Side-chain changes in a minibinder against a cupin domain protein

The target is the Cupin 2 conserved barrel domain-containing protein, modelled with this sequence: MGRMDDVTALAAEHLALARKDPHGRSAYLFLHDGPLRQSVIALTQGSSLEEHNTPPAASIHVLQGSVRLTEGTADQDIPAGCVQRVPPLRHGVLALEDAVFILTAVTGTD

The starting minibinder, of 85 residues, has this sequence: HHFKSVREMYDEMLKALFRFAVNNGVDFSWADHAYQAFVRYFKENGGKVDVDELVKYIEAQFPEEKHKKLVRKAKKVFQEVLKRR

Predicted structure:
């Protein structure tokens, strides 16, 4: 039986850590169950993550603040309380204000 | 605080690689790709790991030089997790 993770507490913790980080970032993968991954990610305003490869399926659930998903010239802003599918093309994530989100991703097996 | 199982080591490796990736401004997918390569190496070599050989193996799985550089930079991450075995 897996233990329960308090995402509200994780969000507060990692936002505080991100504010102390020189690059404004903090993250923690709290769930690793086969192909399913869940992590909390905090970014201070103006901080970003660069795209790499899109996983088979992923979503972003913003808990606090807002972020912008960048995809070439197409951008989509996600405010707190909203969940958005991560688009299939390469993307970046930019914090429009101090933000915390849950990334859920399904990857290949093993 | 040695790992109690190989699964515990795998979980800690993924967590460490993910933290490293975000610290370096890249997303989860780099970390997962590096993690999967580590698991393949570990299994194929019967749990025996030479960290320099591991790093070369993993960087070969990435086509882009910037991602290979991150694998090389992650050598300390592999070392720190592996010493807890």
């Amino acid at each position: 039986m897996g233990r329960m993770d308090d995402v509200t507490a994780l969000a507060a913790e990692h936002l505080a850590l991100a504010r102390k980080d020189p690059h404004g970032r903090s993250a923690y993968l709290f769930l690793h169950d086969g192909p399913l991954r869940q992590s909390v990610i905090a970014l201070t305003q103006g901080s970003s993550l660069e795209e790499h490869n899109t996983p088979p399926a992923a979503s972003i659930h913003v808990l606090q603040g807002s972020v912008r998903l960048t995809e070439g010239t197409a951008d989509q802003d996600i405010p707190a309380g909203c969940v958005q599918r991560v688009p299939p093309l390469r993307h970046g994530v930019l914090a429009l204000e101090d933000a915390v989100f849950i990334l859920t991703a399904v990857t290949g097996t093993d | 605080h040695h790992f109690k199982s190989v699964r515990e080591m795998y979980d800690e490796m993924l967590k460490a690689l993910f933290r490293f990736a975000v610290n370096n401004g890249v997303d989860f997918s780099w970390a997962d790709h590096a993690y999967q390569a580590f698991v393949r190496y570990f299994k194929e070599n019967g749990g025996k790991v030479d960290v320099d050989e591991l790093v070369k193996y993993i960087e070969a799985q990435f086509p882009e030089e910037k991602h290979k550089k991150l694998v090389r930079k992650a050598k300390k991450v592999f070392q720190e997790v592996l010493k807890r075995r």

All structures and outcomes described here are computed predictions, and none has been measured.

The first design carries Phe28→Pro, which the model predicts will strengthen the interface. In the binder's second helix, Phe28 lies against the target's Arg37, Leu103 and Ala105. Proline keeps Leu103 and trades the others for Ile41, a target residue now also met by binder Val22 in place of Phe18. A compact nonpolar ring may fit this hydrophobic patch better than a projecting aromatic one. This design becomes the parent sequence, the best so far and the basis for further changes.

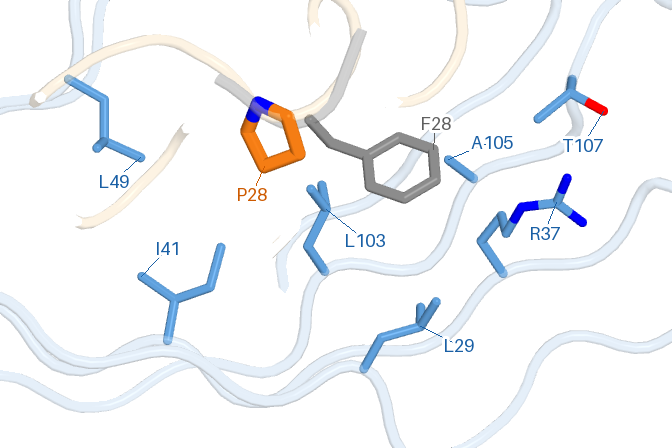
Phe28→Pro, with the old side chain in gray, the new one in orange and target residues including Arg37, Ile41, Leu103 and Ala105 in blue. In every panel, a dashed line is a polar contact in that particular model; the description keeps to bonds found in a majority of the models.

The binder with Val22→Lys is expected to bind far less avidly than the parent sequence. Val22, in the first helix, sits among the target's Ala27, Ile41 and Leu49, whereas the lysine variant cannot be placed on the target with any certainty. The likely difficulty is that a long, charged side chain would have to shed water in nonpolar surroundings. Valine stays.

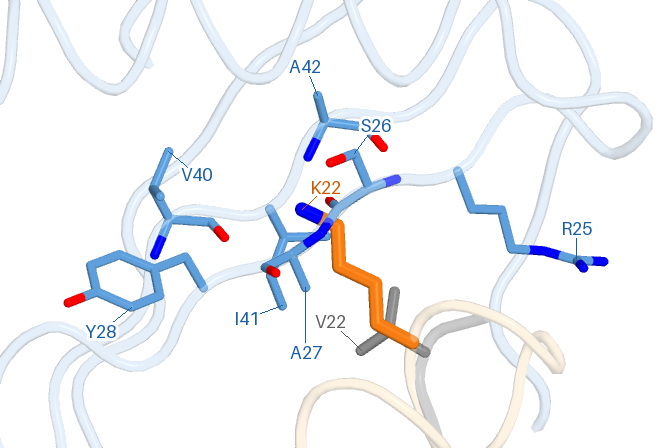
Val22→Lys, laid onto the parent sequence's pose, near target Arg25, Ala27 and Ile41.

With Pro28→Trp in place, the prediction is that the binder holds the target less well. Tryptophan retains the target's Leu103 and reaches Val86, but gives up Ile41. Binder Val22 also leaves Ile41 as Phe18 returns to it, and Ser29 loses its hydrogen bond to the backbone of target Asn53. The large indole seems to disturb its neighbours, and proline is retained.

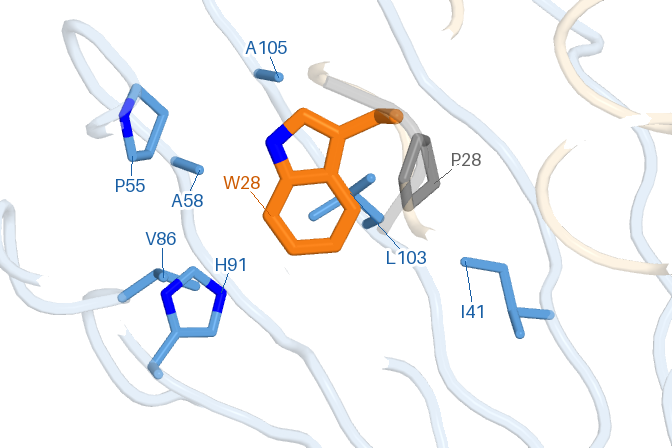
Pro28→Trp beside target Ile41, Val86 and Leu103.

The model indicates that Pro28→Tyr weakens the interface. Tyrosine recovers the original phenylalanine's contacts with target Arg37, Leu103 and Ala105 and adds a hydrogen bond to Arg37, but neither it nor binder Val22 rests on target Ile41. All three aromatic residues thus fare worse than proline, suggesting that a compact fit at Ile41 matters more than the extra polar contact. The parent sequence stands.

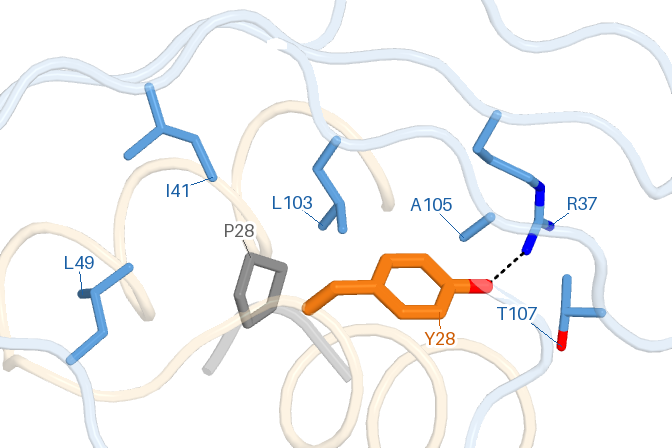
Pro28→Tyr with target Arg37, Ile41, Leu103 and Ala105.

A binder combining Val26→Ala and Asp27→Arg is predicted to bind much less avidly than the parent sequence. Both positions lie in the loop after the first helix. Val26 only grazes the target's Leu49 and Glu50, while Asp27 lies against target Glu51 and forms a main-chain hydrogen bond with the backbone of Glu50. Arginine might seem suited to these acidic neighbours, yet the model finds no reliable arrangement for the complex. The loop's backbone pairing may be disrupted, but the effect cannot be assigned to either change, and neither is kept.

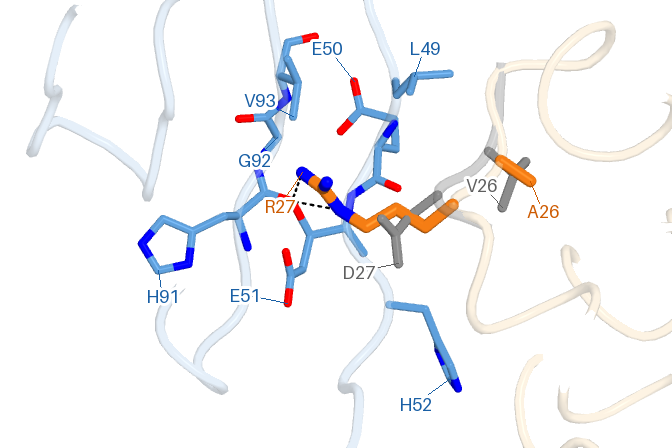
Val26→Ala and Asp27→Arg alongside target Leu49, Glu50, Glu51 and His52.

With Lys66→Leu in the fourth helix, modelled binding is worse. Lys66 makes only marginal contact with target Glu50, and leucine has no consistent partner. Elsewhere, binder Trp30 and Phe62 come away from target His52, and binder Asp27 sits near the like-charged target Glu51. Losing a positive charge beside an acidic stretch is plausibly unfavourable, although the local contacts do not explain the wider shifts. Lysine is kept.

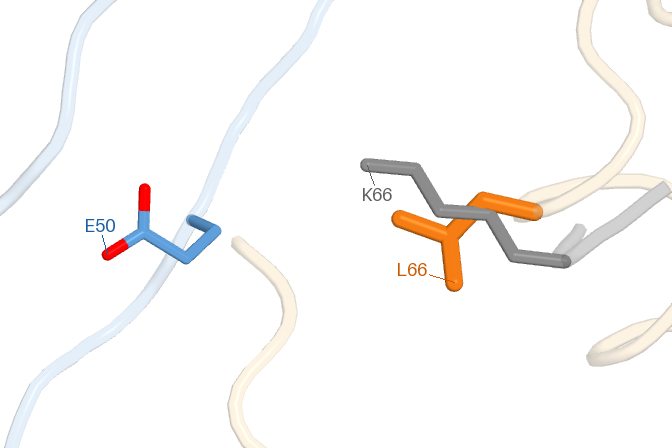
Lys66→Leu near target Glu50.

According to the model, Arg19→Phe together with Ser29→Ile weakens the interface. Position 19, in the first helix, just brushes target Ala27 with either side chain. Ser29, in the second, lies against target Asn53 and hydrogen-bonds to its backbone, whereas isoleucine has no hydroxyl and meets target Pro55 instead. A hydrogen bond also appears between binder Asn23 and target Asp21. The lost serine bond is a reasonable suspect, though the paired changes leave the cause open. Both are set aside.

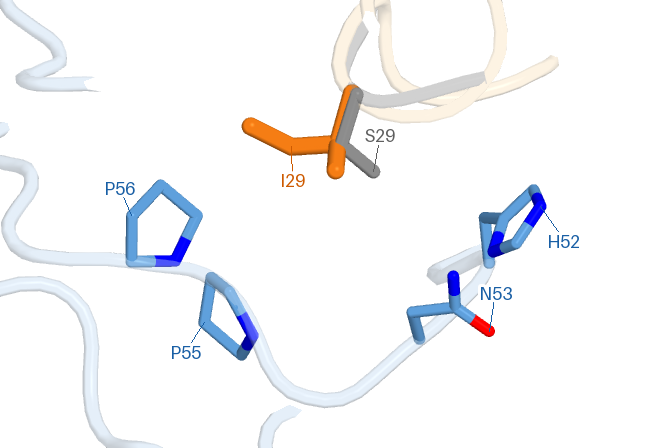
Ser29→Ile beside target His52, Asn53, Pro55 and Pro56.

The binder with Tyr35→Trp is expected to bind about as avidly as the parent sequence. Tyr35, in the second helix, skims the target's Arg37, and tryptophan only skims Arg37 and Asp110. A larger ring presumably adds little where so little of it meets the target, and the change is not carried forward.

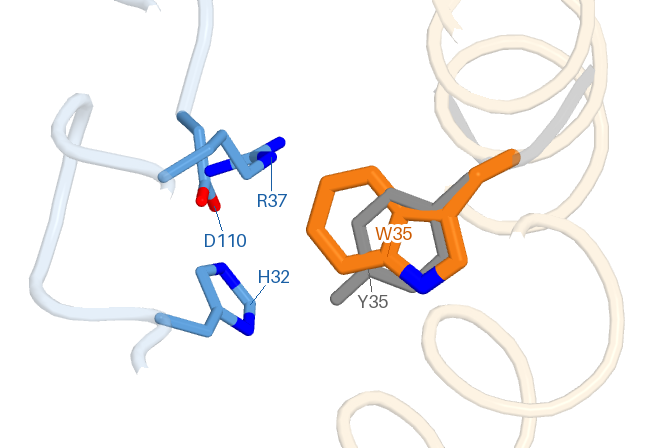
Tyr35→Trp with target His32, Arg37 and Asp110.

With Asn23→Lys and Val26→Phe in place, the binder is predicted to bind better. In the first helix, Lys23 preserves asparagine's backbone hydrogen bond to target Arg25 and adds a salt bridge to target Asp21. In the loop, Phe26 settles against target Glu50, which valine scarcely reaches. Complementary charge and greater surface coverage could each contribute, and this design does not separate them. Both changes enter the parent sequence.

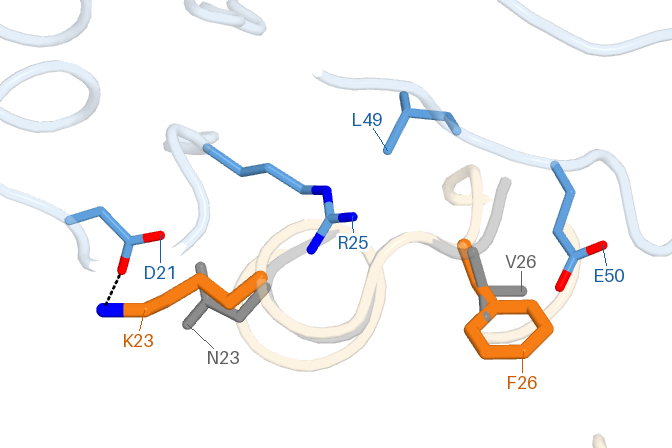
Asn23→Lys and Val26→Phe with target Asp21, Arg25, Leu49 and Glu50.

The model suggests that Lys23→Arg with Phe62→Tyr leaves the interface about as strong as before. Arginine maintains the salt bridge to target Asp21 and the backbone hydrogen bond to target Arg25. At loop position 62, tyrosine rests on target His52 just as phenylalanine does. Each change conserves the chemistry in use, a positive charge or an aromatic ring, which probably explains the similar result. Neither is adopted.

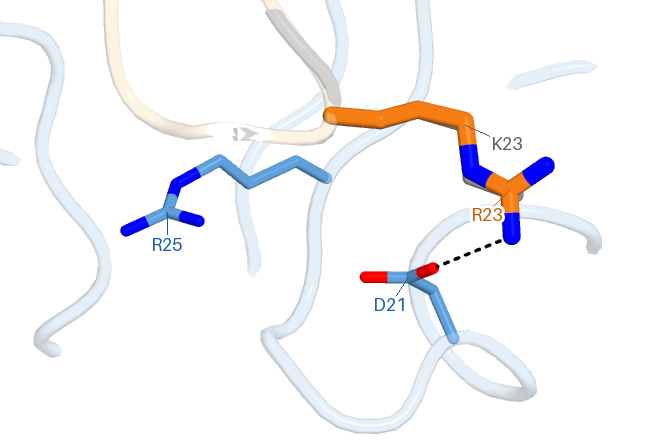
Lys23→Arg beside target Asp21 and Arg25.

The binder with Asp32→Glu should, by prediction, bind more avidly than the parent sequence. Either acid at this second-helix position forms a salt bridge with target Arg37 and lies against target Thr107. The contact gained is elsewhere, between binder Lys15 and target Leu29. Glutamate's extra methylene may let the charges pair with less strain, though the contacts alone do not establish this. Glu32 is carried forward.

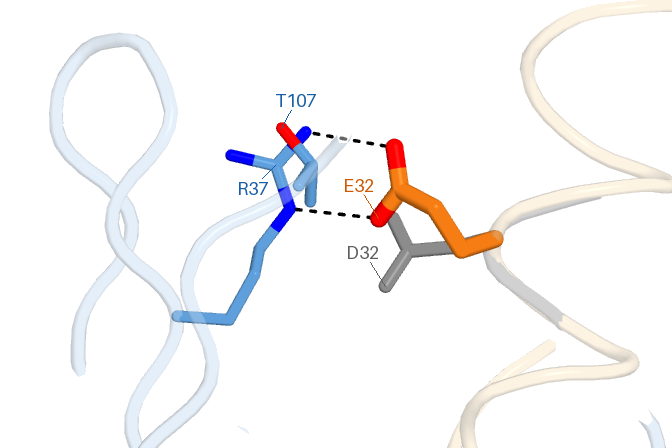
Asp32→Glu with target Arg37 and Thr107.

With Phe18→Val in the first helix, computed binding is better. Phenylalanine touches the target's Leu29 and Arg37, and valine keeps only Leu29. However, binder Lys15 now meets target Tyr28 and binder Tyr35 meets target His32, although binder Asp27 loses a hydrogen bond to the backbone of target His52. The smaller side chain may allow neighbouring parts of the helices to seat more closely. Val18 joins the parent sequence.

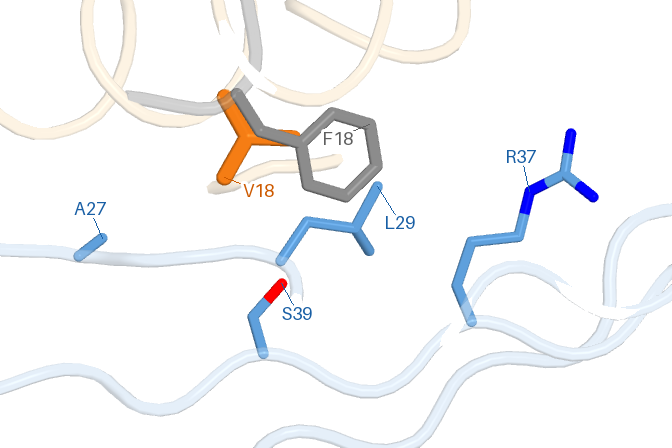
Phe18→Val near target Ala27, Leu29, Arg37 and Ser39.

The model predicts that Phe62→Tyr, made alone, leaves the strength of the interface essentially intact. Either ring lies against target His52, and the loss of binder His33's hydrogen bond to that residue has no evident cost. The added hydroxyl finds no partner on the target, and phenylalanine remains.

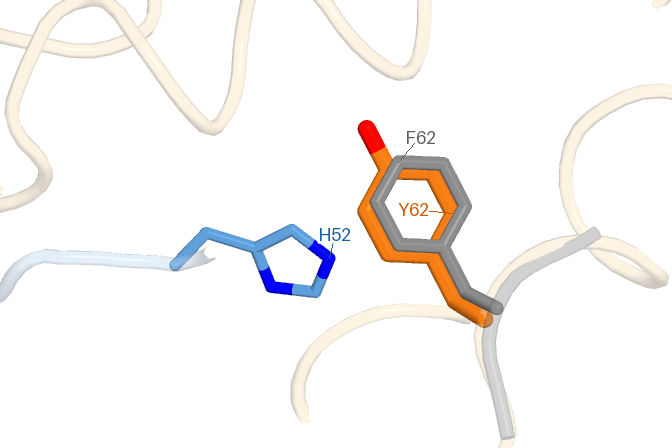
Phe62→Tyr beside target His52.

A binder carrying Val18→Phe and Phe26→Ser is expected to bind far less avidly than the parent sequence. Phe18 still touches target Leu29, but the contacts of binder Lys15 with target Tyr28 and binder Tyr35 with target His32 disappear. Ser26 hardly reaches target Leu49 and Glu50, and binder Ser29 loses a hydrogen bond to the backbone of target His52. The earlier comparison at position 18 already disfavours phenylalanine, and the size of this drop suggests that uncovering Glu50 adds to the cost. Both changes are discarded.

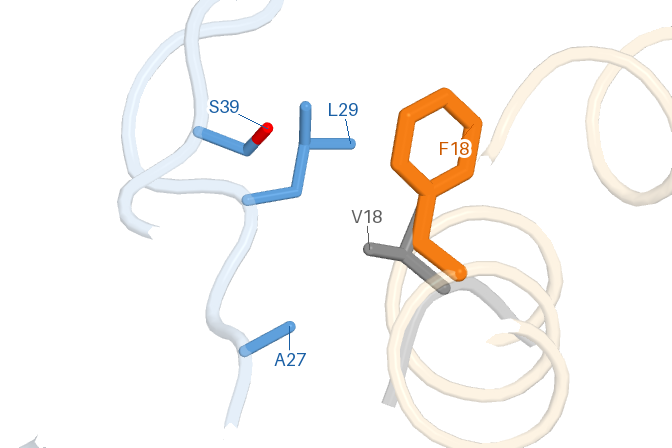
Val18→Phe near target Ala27, Leu29 and Ser39.

With Phe26→Arg in place, predicted binding is about the same. The ring's contact with target Glu50 gives way to a salt bridge with that residue, while binder His67 loses its hydrogen bond to target His52. Position 26 appears able to engage the glutamate by either packing or charge, provided its side chain is long enough. The parent sequence keeps Phe26.

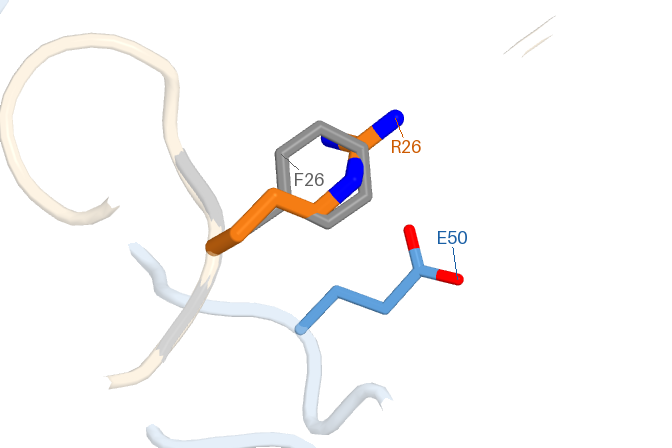
Phe26→Arg beside target Glu50.

In the model, Phe62→Asp leaves the interface roughly as strong as that of the parent sequence. Aspartate hydrogen-bonds to target His52 instead of lying against it, and binder His33 and His67 both lose their hydrogen bonds to that histidine. An imidazole can take aromatic or polar partners, so the exchange may simply balance out. It is not retained.

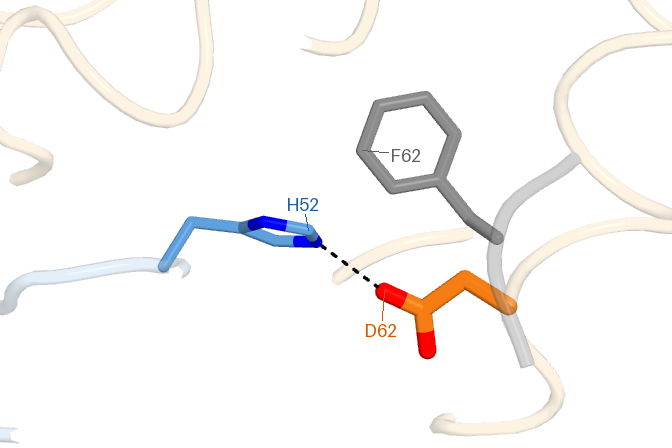
Phe62→Asp beside target His52.

The binder with Gly25→Tyr is predicted to bind less avidly than the parent sequence. This loop position keeps its backbone pairing with target Glu50, and the new ring spreads over the target's Ser48, Leu49 and Glu50, but binder Val22 loses touch with target Ile41. Glycine permits backbone angles that other residues adopt poorly, so tyrosine may strain the loop and unseat the adjoining helix despite its added contacts. Glycine stays.

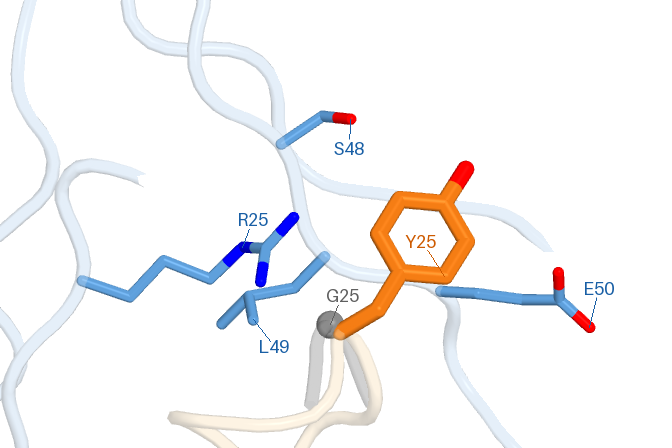
Gly25→Tyr with target Arg25, Ser48, Leu49 and Glu50.

With His67→Leu in the fourth helix, the binder is expected to hold the target about equally well. Histidine both touches and hydrogen-bonds to target His52, while leucine supplies only the nonpolar contact. That hydrogen bond therefore seems dispensable, as the Phe26→Arg and Phe62→Asp designs also imply. The parent sequence is unchanged.

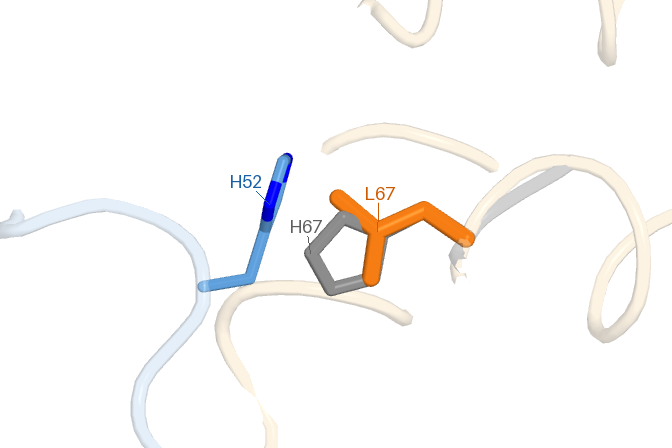
His67→Leu beside target His52.

The best design overall combines Phe18→Val, Asn23→Lys, Val26→Phe, Phe28→Pro and Asp32→Glu. Its interface is modelled with confidence, and it is predicted to bind far better than the starting design. Its sequence is: HHFKSVREMYDEMLKALVRFAVKNGFDPSWAEHAYQAFVRYFKENGGKVDVDELVKYIEAQFPEEKHKKLVRKAKKVFQEVLKRR

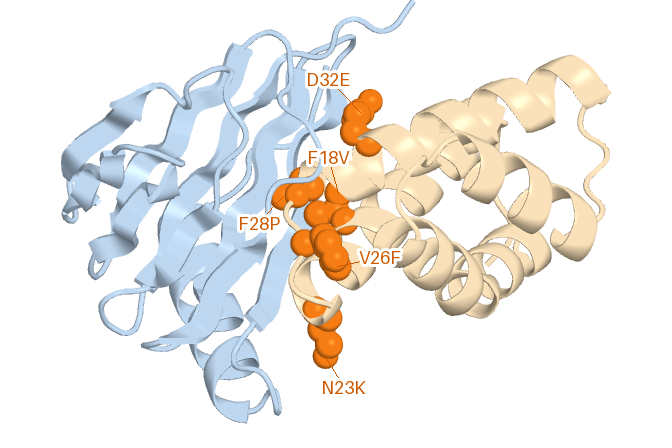
The whole final complex, with the target in pale blue, the binder in pale orange and the side chains that differ from the start as orange spheres.

Against this target, the predictions favour compact nonpolar side chains on the hydrophobic faces of the strands. Binder Val18 meets target Leu29, Val22 meets Ala27, Ile41 and Leu49, and Pro28 meets Ile41 and Leu103. Around them, the favoured charges are complementary: glutamate at binder position 32 for target Arg37, and lysine or arginine at 23 for target Asp21, although the benefit at 23 is never tested alone. Binder Asp11, Leu14 and Lys15 also contact the strands but are not varied.

The binder's loop pairs its backbone with target Glu50 through positions 25 and 27, and the predictions favour glycine at 25 and a long side chain, phenylalanine or arginine, at 26. They also favour keeping Lys66, which forms a salt bridge with Glu50 in the best design, and probably Ser29, which bonds to the target backbone at His52 and Asn53. Binder positions 62 and 67 accept the replacements tried around target His52 without gain. The choices to avoid, on these predictions, are lysine at 22, aromatic bulk at 18, 25 or 28, and, with less certainty because they appear only in paired changes, a very small residue at 26 or arginine at 27.